Q: The target is the CtsR N-terminal HTH domain-containing protein from Acidaminococcaceae.
Target sequence: MRNIADVIEQFIISELFANDEDSINVKRSQLAEKLSCAPSQITYTLTTRFTPDKGFEVESKRGNGGFIRIVRLPQERTPKKLSLPPQIESAEGMVDALVEHRMITMREGRLLSYFLSFLGDHVTEKDKEKMIVSAYQSLTKGA
Starting binder sequence: GEEEEVEEAEKLFEEASDLAEEAYENKDPDEFFEFLEDEDNQIKLRKARKVLMKNASKRRLLIIFIFFVLLFKLMEIIREEKKKN

Predicted starting complex, target first:
Amino acid sequence: MRNIADVIEQFIISELFANDEDSINVKRSQLAEKLSCAPSQITYTLTTRFTPDKGFEVESKRGNGGFIRIVRLPQERTPKKLSLPPQIESAEGMVDALVEHRMITMREGRLLSYFLSFLGDHVTEKDKEKMIVSAYQSLTKGA
Amino acid sequence: GEEEEVEEAEKLFEEASDLAEEAYENKDPDEFFEFLEDEDNQIKLRKARKVLMKNASKRRLLIIFIFFVLLFKLMEIIREEKKKN
Repeated sequence: MRNIADVIEQFIISELFANDEDSINVKRSQLAEKLSCAPSQITYTLTTRFTPDKGFEVESKRGNGGFIRIVRLPQERTPKKLSLPPQIESAEGMVDALVEHRMITMREGRLLSYFLSFLGDHVTEKDKEKMIVSAYQSLTKGA
Repeated sequence: GEEEEVEEAEKLFEEASDLAEEAYENKDPDEFFEFLEDEDNQIKLRKARKVLMKNASKRRLLIIFIFFVLLFKLMEIIREEKKKN
């Protein structure tokens, strides 16, 4: 069974990516009801997983209509220094790391894994890894 | 205008994503591969990549870049295999 904090985190990440926006507004009570969890579990997840050092800022004011605003910071989700995906033994492992570091959603990770599966033996594992690493480098090195 | 191009590119991105999911879940990639093999779709996908890379937030750029790198490689492989027919 997945940790409820993981469920909350992935839902918020999915909403941010689905709207292609750097922020969302959520009402703590509505989110808790939707995810069948206690509001305190929402608060815990926000304070531990949506922090500035992880690329997020959370604005939680009672006078803000009861909404919590979650903002993805401009220096973005790229790890502070692109530590290349560790020499994880496979391209699929690199995709999993992207999901784990909240660089992409779980659905997006599954899609990339499907593509890697379709590539099969037509592309070597090292070439699959290079394609993912070069995407990282292209986005961090500029342009 | 430009907003219409982004909307069209997003729809194509989603369509390709849906077809890939169906291909994997049904273990029947024929429809997805036919979509990728169509020359008109290939042109649209290259345009969509360009439009999305230019207009996406930095957060989305990573997934868009990886998605199209892998997708275009798959398109290349499909083309090569069809030549052997």
Structures and binding outcomes alike are computed here; none of them has been measured in an assay. The starting binder is the first reference. What do Y24→E + V69→P, on helices 1 and 4, do to it?

A: In the reference, the binder's Y24 rests against the target's Y114, and its V69 packs on M131 of the target. The candidate is predicted to bind much more weakly. The binder no longer settles into a confident position, so there are no new contacts to read. The contacts cannot say which substitution is responsible. The starting design stays the reference.

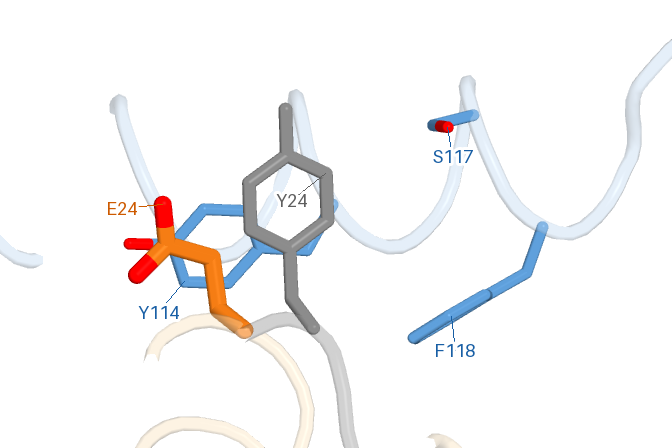
Close-up of Y24→E, old side chain gray and new one orange, laid onto the earlier design's pose, with the target's Y114, S117 and F118 in blue. Only one of the repeated predictions is pictured each time, with dashes for its possible hydrogen bonds; the text goes by what most predictions agree on, which may be fewer bonds.

Q: What about P29→W, a single substitution on helix 2?

A: P29 makes only a slight contact with the target's F118. Putting tryptophan there is predicted to weaken binding greatly, and the modelled pose is lost. Tryptophan is far bulkier than proline, so it may simply not fit where the original contact is so light. The reference is unchanged.

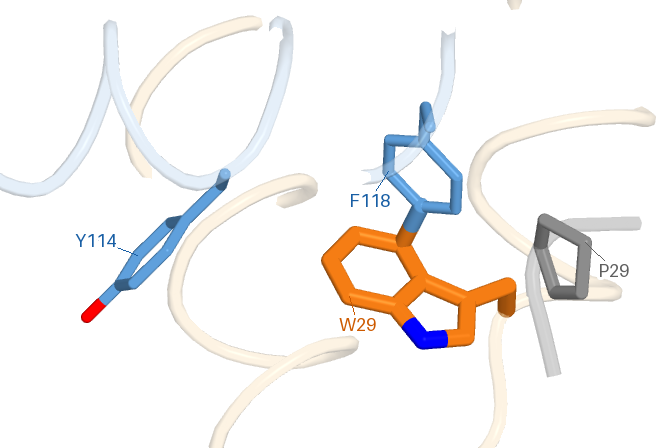
Close-up of P29→W, with the target's Y114 and F118.

Q: Next comes S57→K + E81→S, the first in a loop and the second on helix 4.

A: S57 hydrogen-bonds to the target's D20, while E81 both hydrogen-bonds to and packs against H122 of the target. With both replaced, the candidate is predicted to bind far more weakly, again without a reliable pose. Serine is shorter than glutamate and may not reach H122, but the two substitutions were made together and the blame cannot be assigned. The starting design remains the reference.

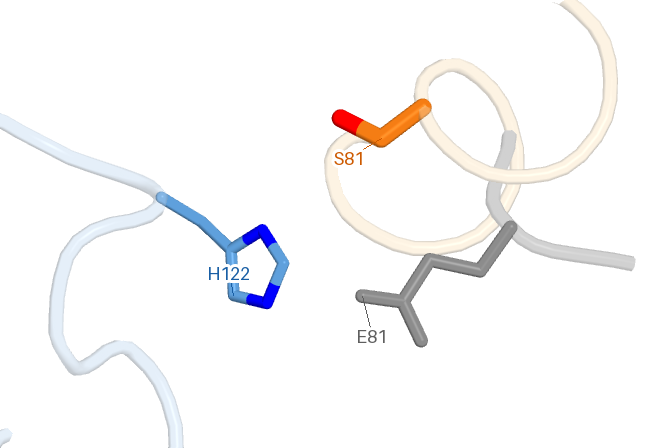
Close-up of E81→S, laid onto the earlier design's pose, with the target's H122.

Q: And E21→D + R59→E + R60→M, one on helix 1 and two on helix 4?

A: The binder's E21 forms a salt bridge with the target's R107 and packs on Y114. Its R59 packs on F17 and R72 and pairs with the acidic D22, though it also sits near the like charge of R72. R60 packs on D20. A large loss of binding is predicted for this candidate, and no dependable pose emerges. One plausible contributor is R59→E, which sets a negative charge near the target's acidic D20 and D22, but the trio is not separated. The reference stands.

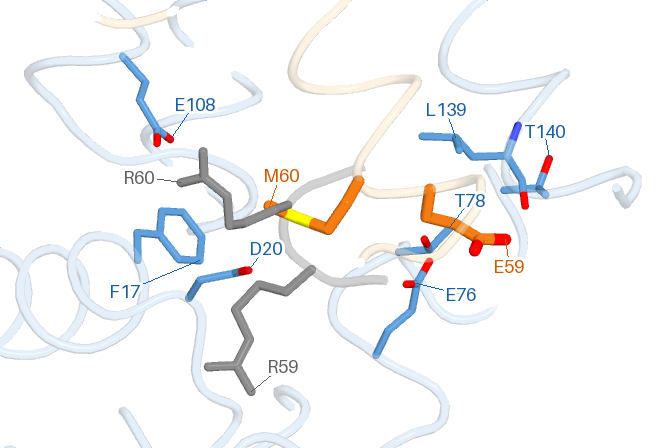
Close-up of R59→E + R60→M, laid onto the earlier design's pose, with the target's F17, D20, E76, T78, E108, L139 and T140.

Q: Consider Y24→E again, now joined with F65→R on helix 4.

A: Y24 packs on the target's Y114, and F65 packs on A135 and S138. This candidate is predicted to bind more tightly. E24 still lies against Y114, while R65 keeps both of its neighbors and adds a hydrogen bond to S138. Elsewhere, the binder's E21 gains a salt bridge with R110 but loses its packing on Y114, and A23 moves from F118 to Y114. Arginine probably suits position 65 because it can bond to a polar serine as phenylalanine cannot, although the pair was tested together. Both substitutions carry forward into a new reference.

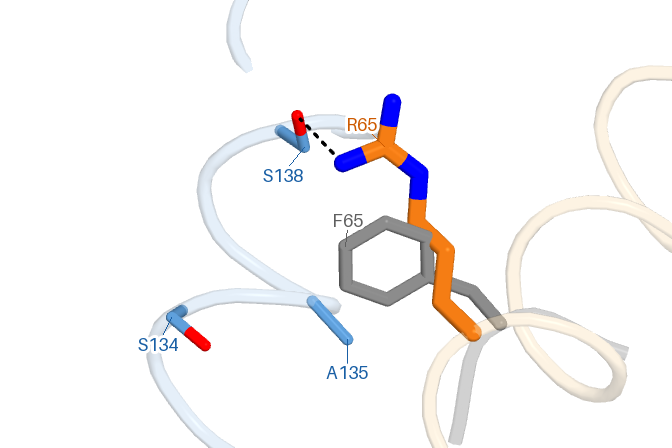
Close-up of F65→R, with the target's S134, A135 and S138.

Q: On that reference, what follows from D18→N + L70→I + L71→K?

A: D18, on helix 1, forms a salt bridge with the target's R107. On helix 4, L70 packs among L112, F115, L116 and M131, and L71 packs on F115. The prediction is a severe weakening, with no confident placement of the binder. L71→K brings a charge to a greasy contact with F115, which may hurt, but D18→N also removes a charge facing R107, and nothing here separates them. The reference keeps all three original residues.

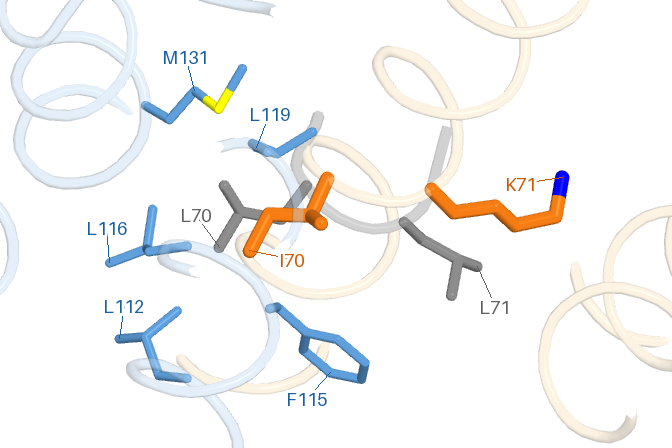
Close-up of L70→I + L71→K, with the target's L112, F115, L116, L119 and M131.

Q: Now F32→Y + L74→Y, on helices 2 and 4.

A: F32 packs on the target's F115, and L74 on F118 and L119. Binding is predicted to become much weaker, and the pose dissolves. Both substitutions bring a polar hydroxyl to a greasy area, a possible cost, though either could dominate. The reference does not move.

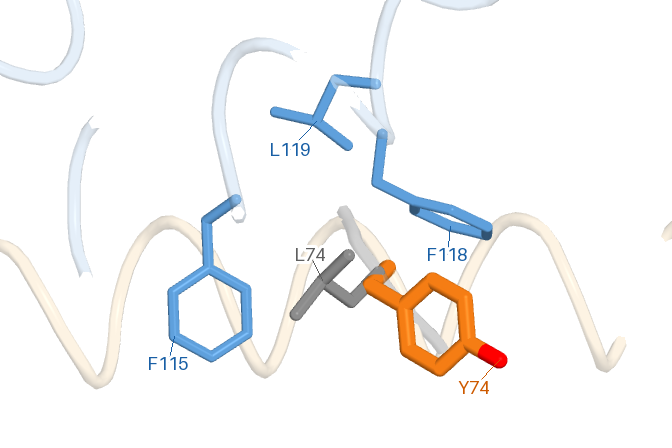
Close-up of L74→Y, with the target's F115, F118 and L119.

Q: What if position 74 changes alone, as L74→I?

A: L74 still starts from contacts with F118 and L119 of the target. Here the substitution is predicted to strengthen binding. I74 keeps both contacts and adds F115, and the binder's F32 gains Y114. There are losses too: the binder's E21 gives up its salt bridge with R110, P29 its contact with F118, and I77 its contact with L119. Isoleucine stays fully greasy, which likely suits this cluster. L74→I joins the reference.

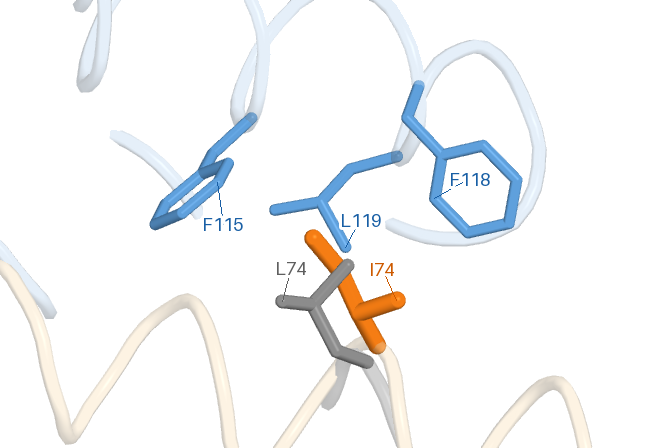
Close-up of L74→I, with the target's F115, F118 and L119.

Q: Then K58→R, near the start of helix 4?

A: K58 only grazes the target's A143. Predicted binding is essentially unchanged. R58 reaches the backbone of L139 with a side-chain hydrogen bond, yet that brings no visible benefit. Both residues are positively charged, so the exchange is probably a mild one. The reference keeps K58.

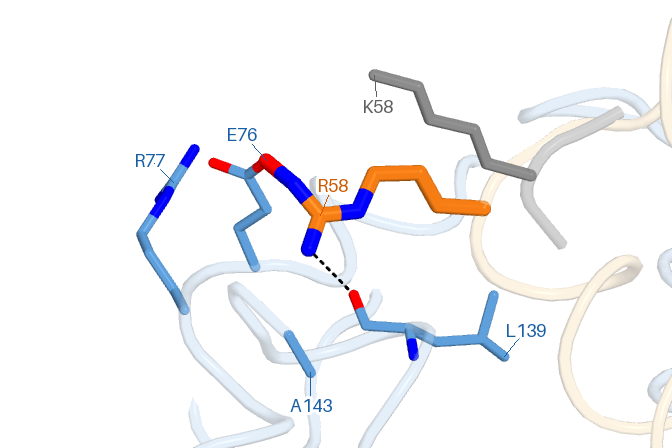
Close-up of K58→R, with the target's E76, R77, L139 and A143.

Q: How does A23→F + L70→K + K73→M behave?

A: A23, on helix 1, packs on the target's Y114. On helix 4, L70 sits against L112, F115, L116 and M131, while K73 packs on L119, V123 and M131. The candidate is predicted to bind far more weakly, and its pose cannot be trusted. L70→K would put a charge among greasy side chains, a likely burden, but the other two substitutions may share in the loss. None is kept.

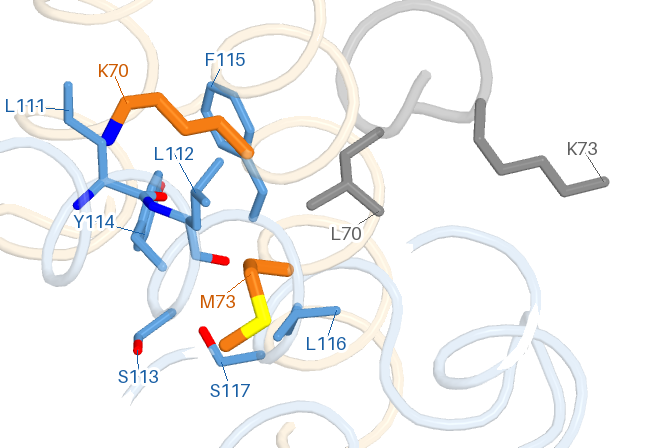
Close-up of L70→K + K73→M, laid onto the earlier design's pose, with the target's L111, L112, S113, Y114, F115, L116 and S117.

Q: Take L62→P alone, on helix 4.

A: L62 packs on four target residues: L98, M103, Y136 and L139. Proline in its place is predicted to weaken binding, plainly but without losing the pose. P62 retains Y136 and L139 and drops L98 and M103. The smaller side chain probably covers less of this greasy patch. L62 stays in the reference.

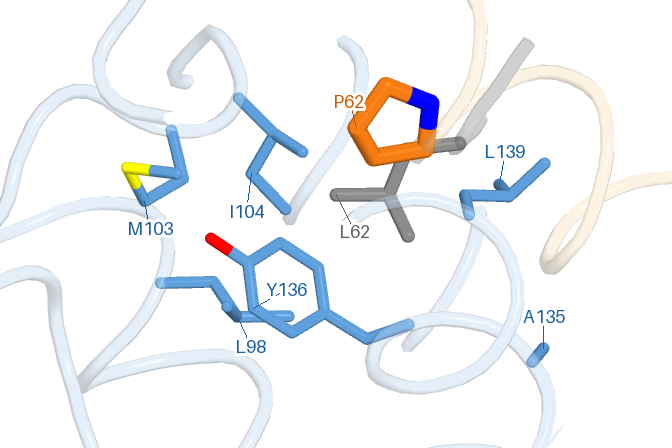
Close-up of L62→P, with the target's L98, M103, I104, A135, Y136 and L139.

Q: And R59→I, also alone?

A: In the current reference, R59 packs on the target's F17 and E21, hydrogen-bonds through its side chain to the backbone of that E21, and pairs with D22. It also sits close to the like charges of R72 and R77. Predicted binding is about the same after the substitution. I59 keeps only the contact with F17. Losing the attraction to D22 may be balanced by relief from the two arginines. The reference retains R59.

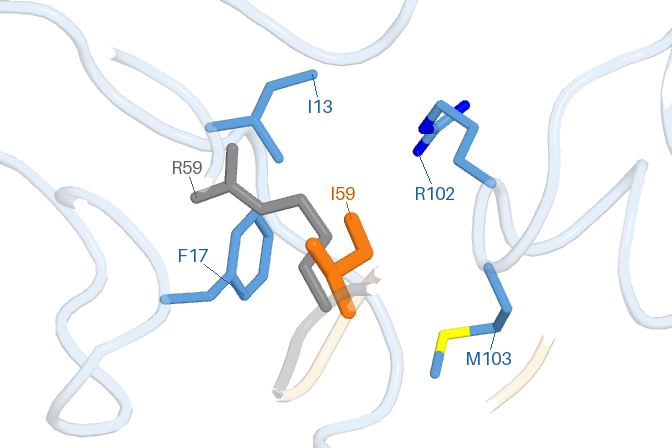
Close-up of R59→I, the old binder laid onto the new pose, with the target's I13, F17, R102 and M103.

Q: What of S17→L + A20→F + R59→W, with two larger residues on helix 1 and one on helix 4?

A: S17 lightly touches the target's R107 and L111, A20 packs on F115, and R59 has the contacts just described. The set is predicted to bind more weakly. L17 now packs on R107 and L111, F20 on R110, L111 and Y114, and W59 packs on D22 and R72 with a hydrogen bond to D22. Meanwhile the binder's A23 and E24 lose Y114, and L70 loses L112. The added bulk may be displacing useful neighbors, though no single substitution can be blamed. The reference is kept.

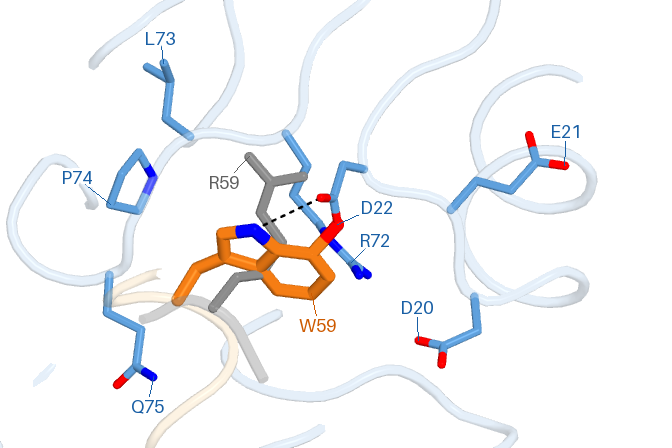
Close-up of R59→W, with the target's D20, E21, D22, R72, L73, P74 and Q75.

Q: Now F33→K + D40→K + S57→P, on helix 2, helix 3 and the loop.

A: F33 packs on the target's F118, D40 has no steady contact, and S57 hydrogen-bonds to and packs on D20. Together, the three are predicted to strengthen binding. K33 still packs on F118, K40 touches nothing steadily, and P57 gives up D20. Elsewhere, S17 gains L111, F32 gains F118, and the side chain of R59 hydrogen-bonds to the backbone of F17. The contacts do not show which substitution helps. All three enter the reference.

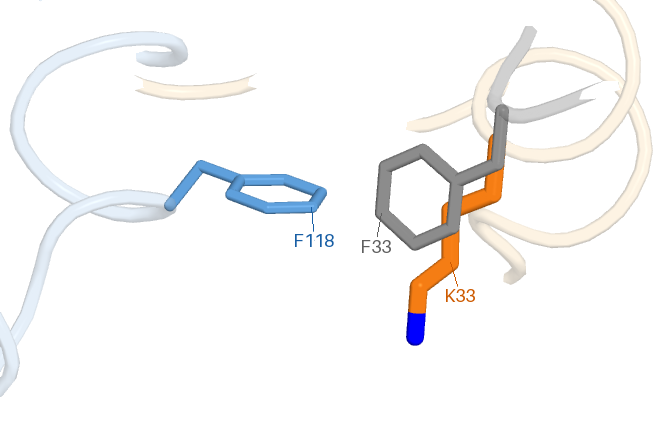
Close-up of F33→K, with the target's F118.

Q: Does K58→R act differently on this new reference?

A: K58 now has no steady contact with the target. The substitution is predicted to leave binding level. R58 finds no steady partner either, and R59 loses its hydrogen bond to the backbone of F17. With the charge preserved and no contact at stake, little change is unsurprising. K58 remains.

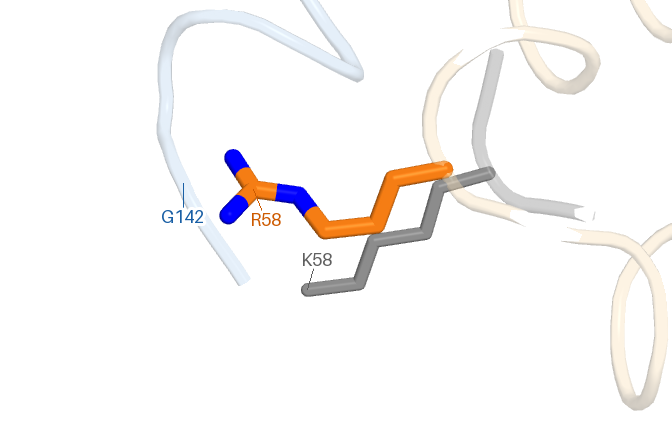
Close-up of K58→R, with the target's G142.

Q: And K58→R together with E22→D on helix 1 and V69→P on helix 4?

A: E22 and K58 have no steady target contacts, while V69 packs on M131. No real difference in binding is predicted. D22 of the binder still touches nothing steadily, R58 brushes Q75, and P69 keeps only a faint contact with M131. R60 gains a salt bridge with the target's E108, and L62 gains I104 and A135 as I63 loses I104. These gains may offset the weaker contact at 69. The reference is retained.

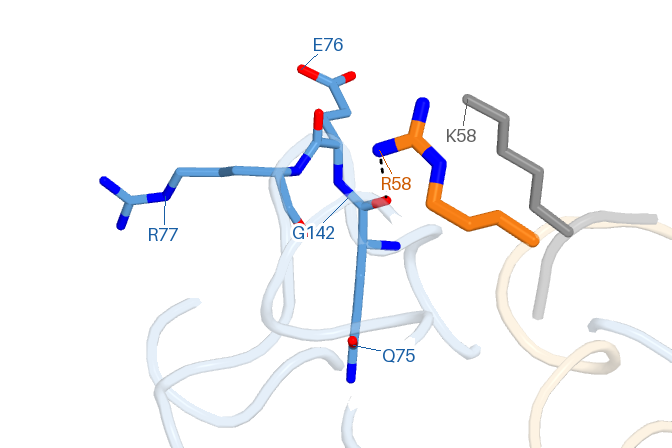
Close-up of K58→R, with the target's Q75, E76, R77 and G142.

Q: Next, E21→L + K58→R, on helices 1 and 4.

A: The binder's E21 forms a salt bridge with the target's R107, and K58 has no steady contact. Predicted binding holds steady. L21 packs on R107, R110 and L111, and F67 gains L111, but R59 loses its contacts with F17 and D20. Greasy packing may be making up for the lost salt bridge. Neither substitution is adopted.

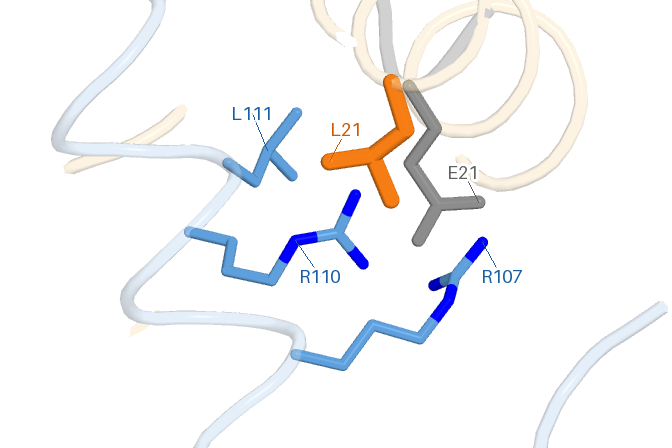
Close-up of E21→L, the old binder laid onto the new pose, with the target's R107, R110 and L111.

Q: And E21→L without the other substitution?

A: The same salt bridge with R107 is given up, and once more binding is predicted to be about equal. L21 again packs on R107, R110 and L111, and F67 again gains L111. R59 loses its hydrogen bond to the backbone of F17 and its packing on D20. The same trade of charge for greasy contact fits this result. E21 stays.

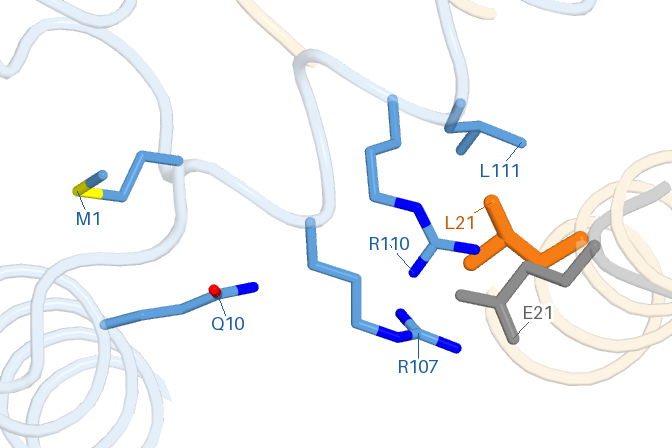
Close-up of E21→L, with the target's M1, Q10, R107, R110 and L111.

Q: Which design is best overall?

A: It is the reference carrying Y24→E, F65→R, L74→I, F33→K, D40→K and S57→P. It is predicted to bind far more tightly than the starting design, with a confident modelled interface.
Best design sequence: GEEEEVEEAEKLFEEASDLAEEAEENKDPDEFKEFLEDEKNQIKLRKARKVLMKNAPKRRLLIIRIFFVLLFKIMEIIREEKKKN

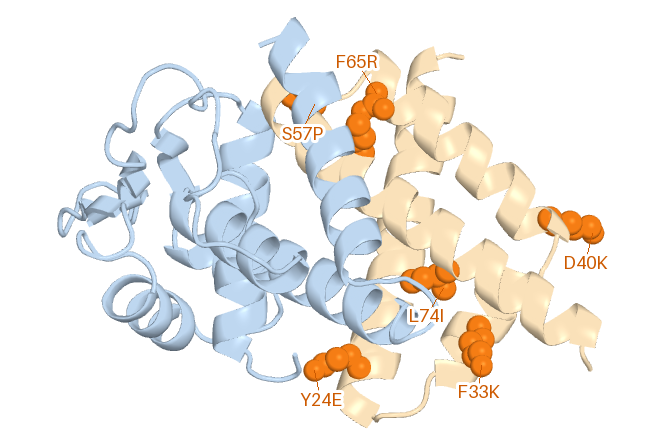
The whole final complex, target pale blue and binder pale orange, with the side chains that differ from the start as orange spheres.

Q: What, then, does this target want from a binder?

A: The predictions favor a greasy helix 4. The binder's L62, I63, I66, L70, L71 and I74 cover a target surface that includes M103, L112, F115, L116, F118, L119 and M131. The clearest single lessons are to keep leucine rather than proline at 62 and to prefer isoleucine to leucine at 74. Leucine at 70 looks wise, since isoleucine and lysine there both appeared in failing sets, though neither was tested alone. Proline at 69 appeared in one failing set and one neutral set, so it remains unsettled.

At the edge of that surface, arginine at 65 can pack on A135 and bond to S138; its gain came together with glutamate at 24. Helix 1 suits small residues at 17, 20 and 23, with acidic ones at 14, 18 and 24 facing the target's R107 and R110. At 21, leucine does as well as glutamate, so that acid is not essential.

Position 59 accepts arginine or isoleucine, while glutamate, near the target's acidic D20 and D22, is a doubtful choice. Lysine and arginine are interchangeable at 58. Avoid tryptophan at 29, and be wary of tyrosine at 32 or 74 and of bulky residues at 17, 20 and 23, where the evidence comes only from combined substitutions.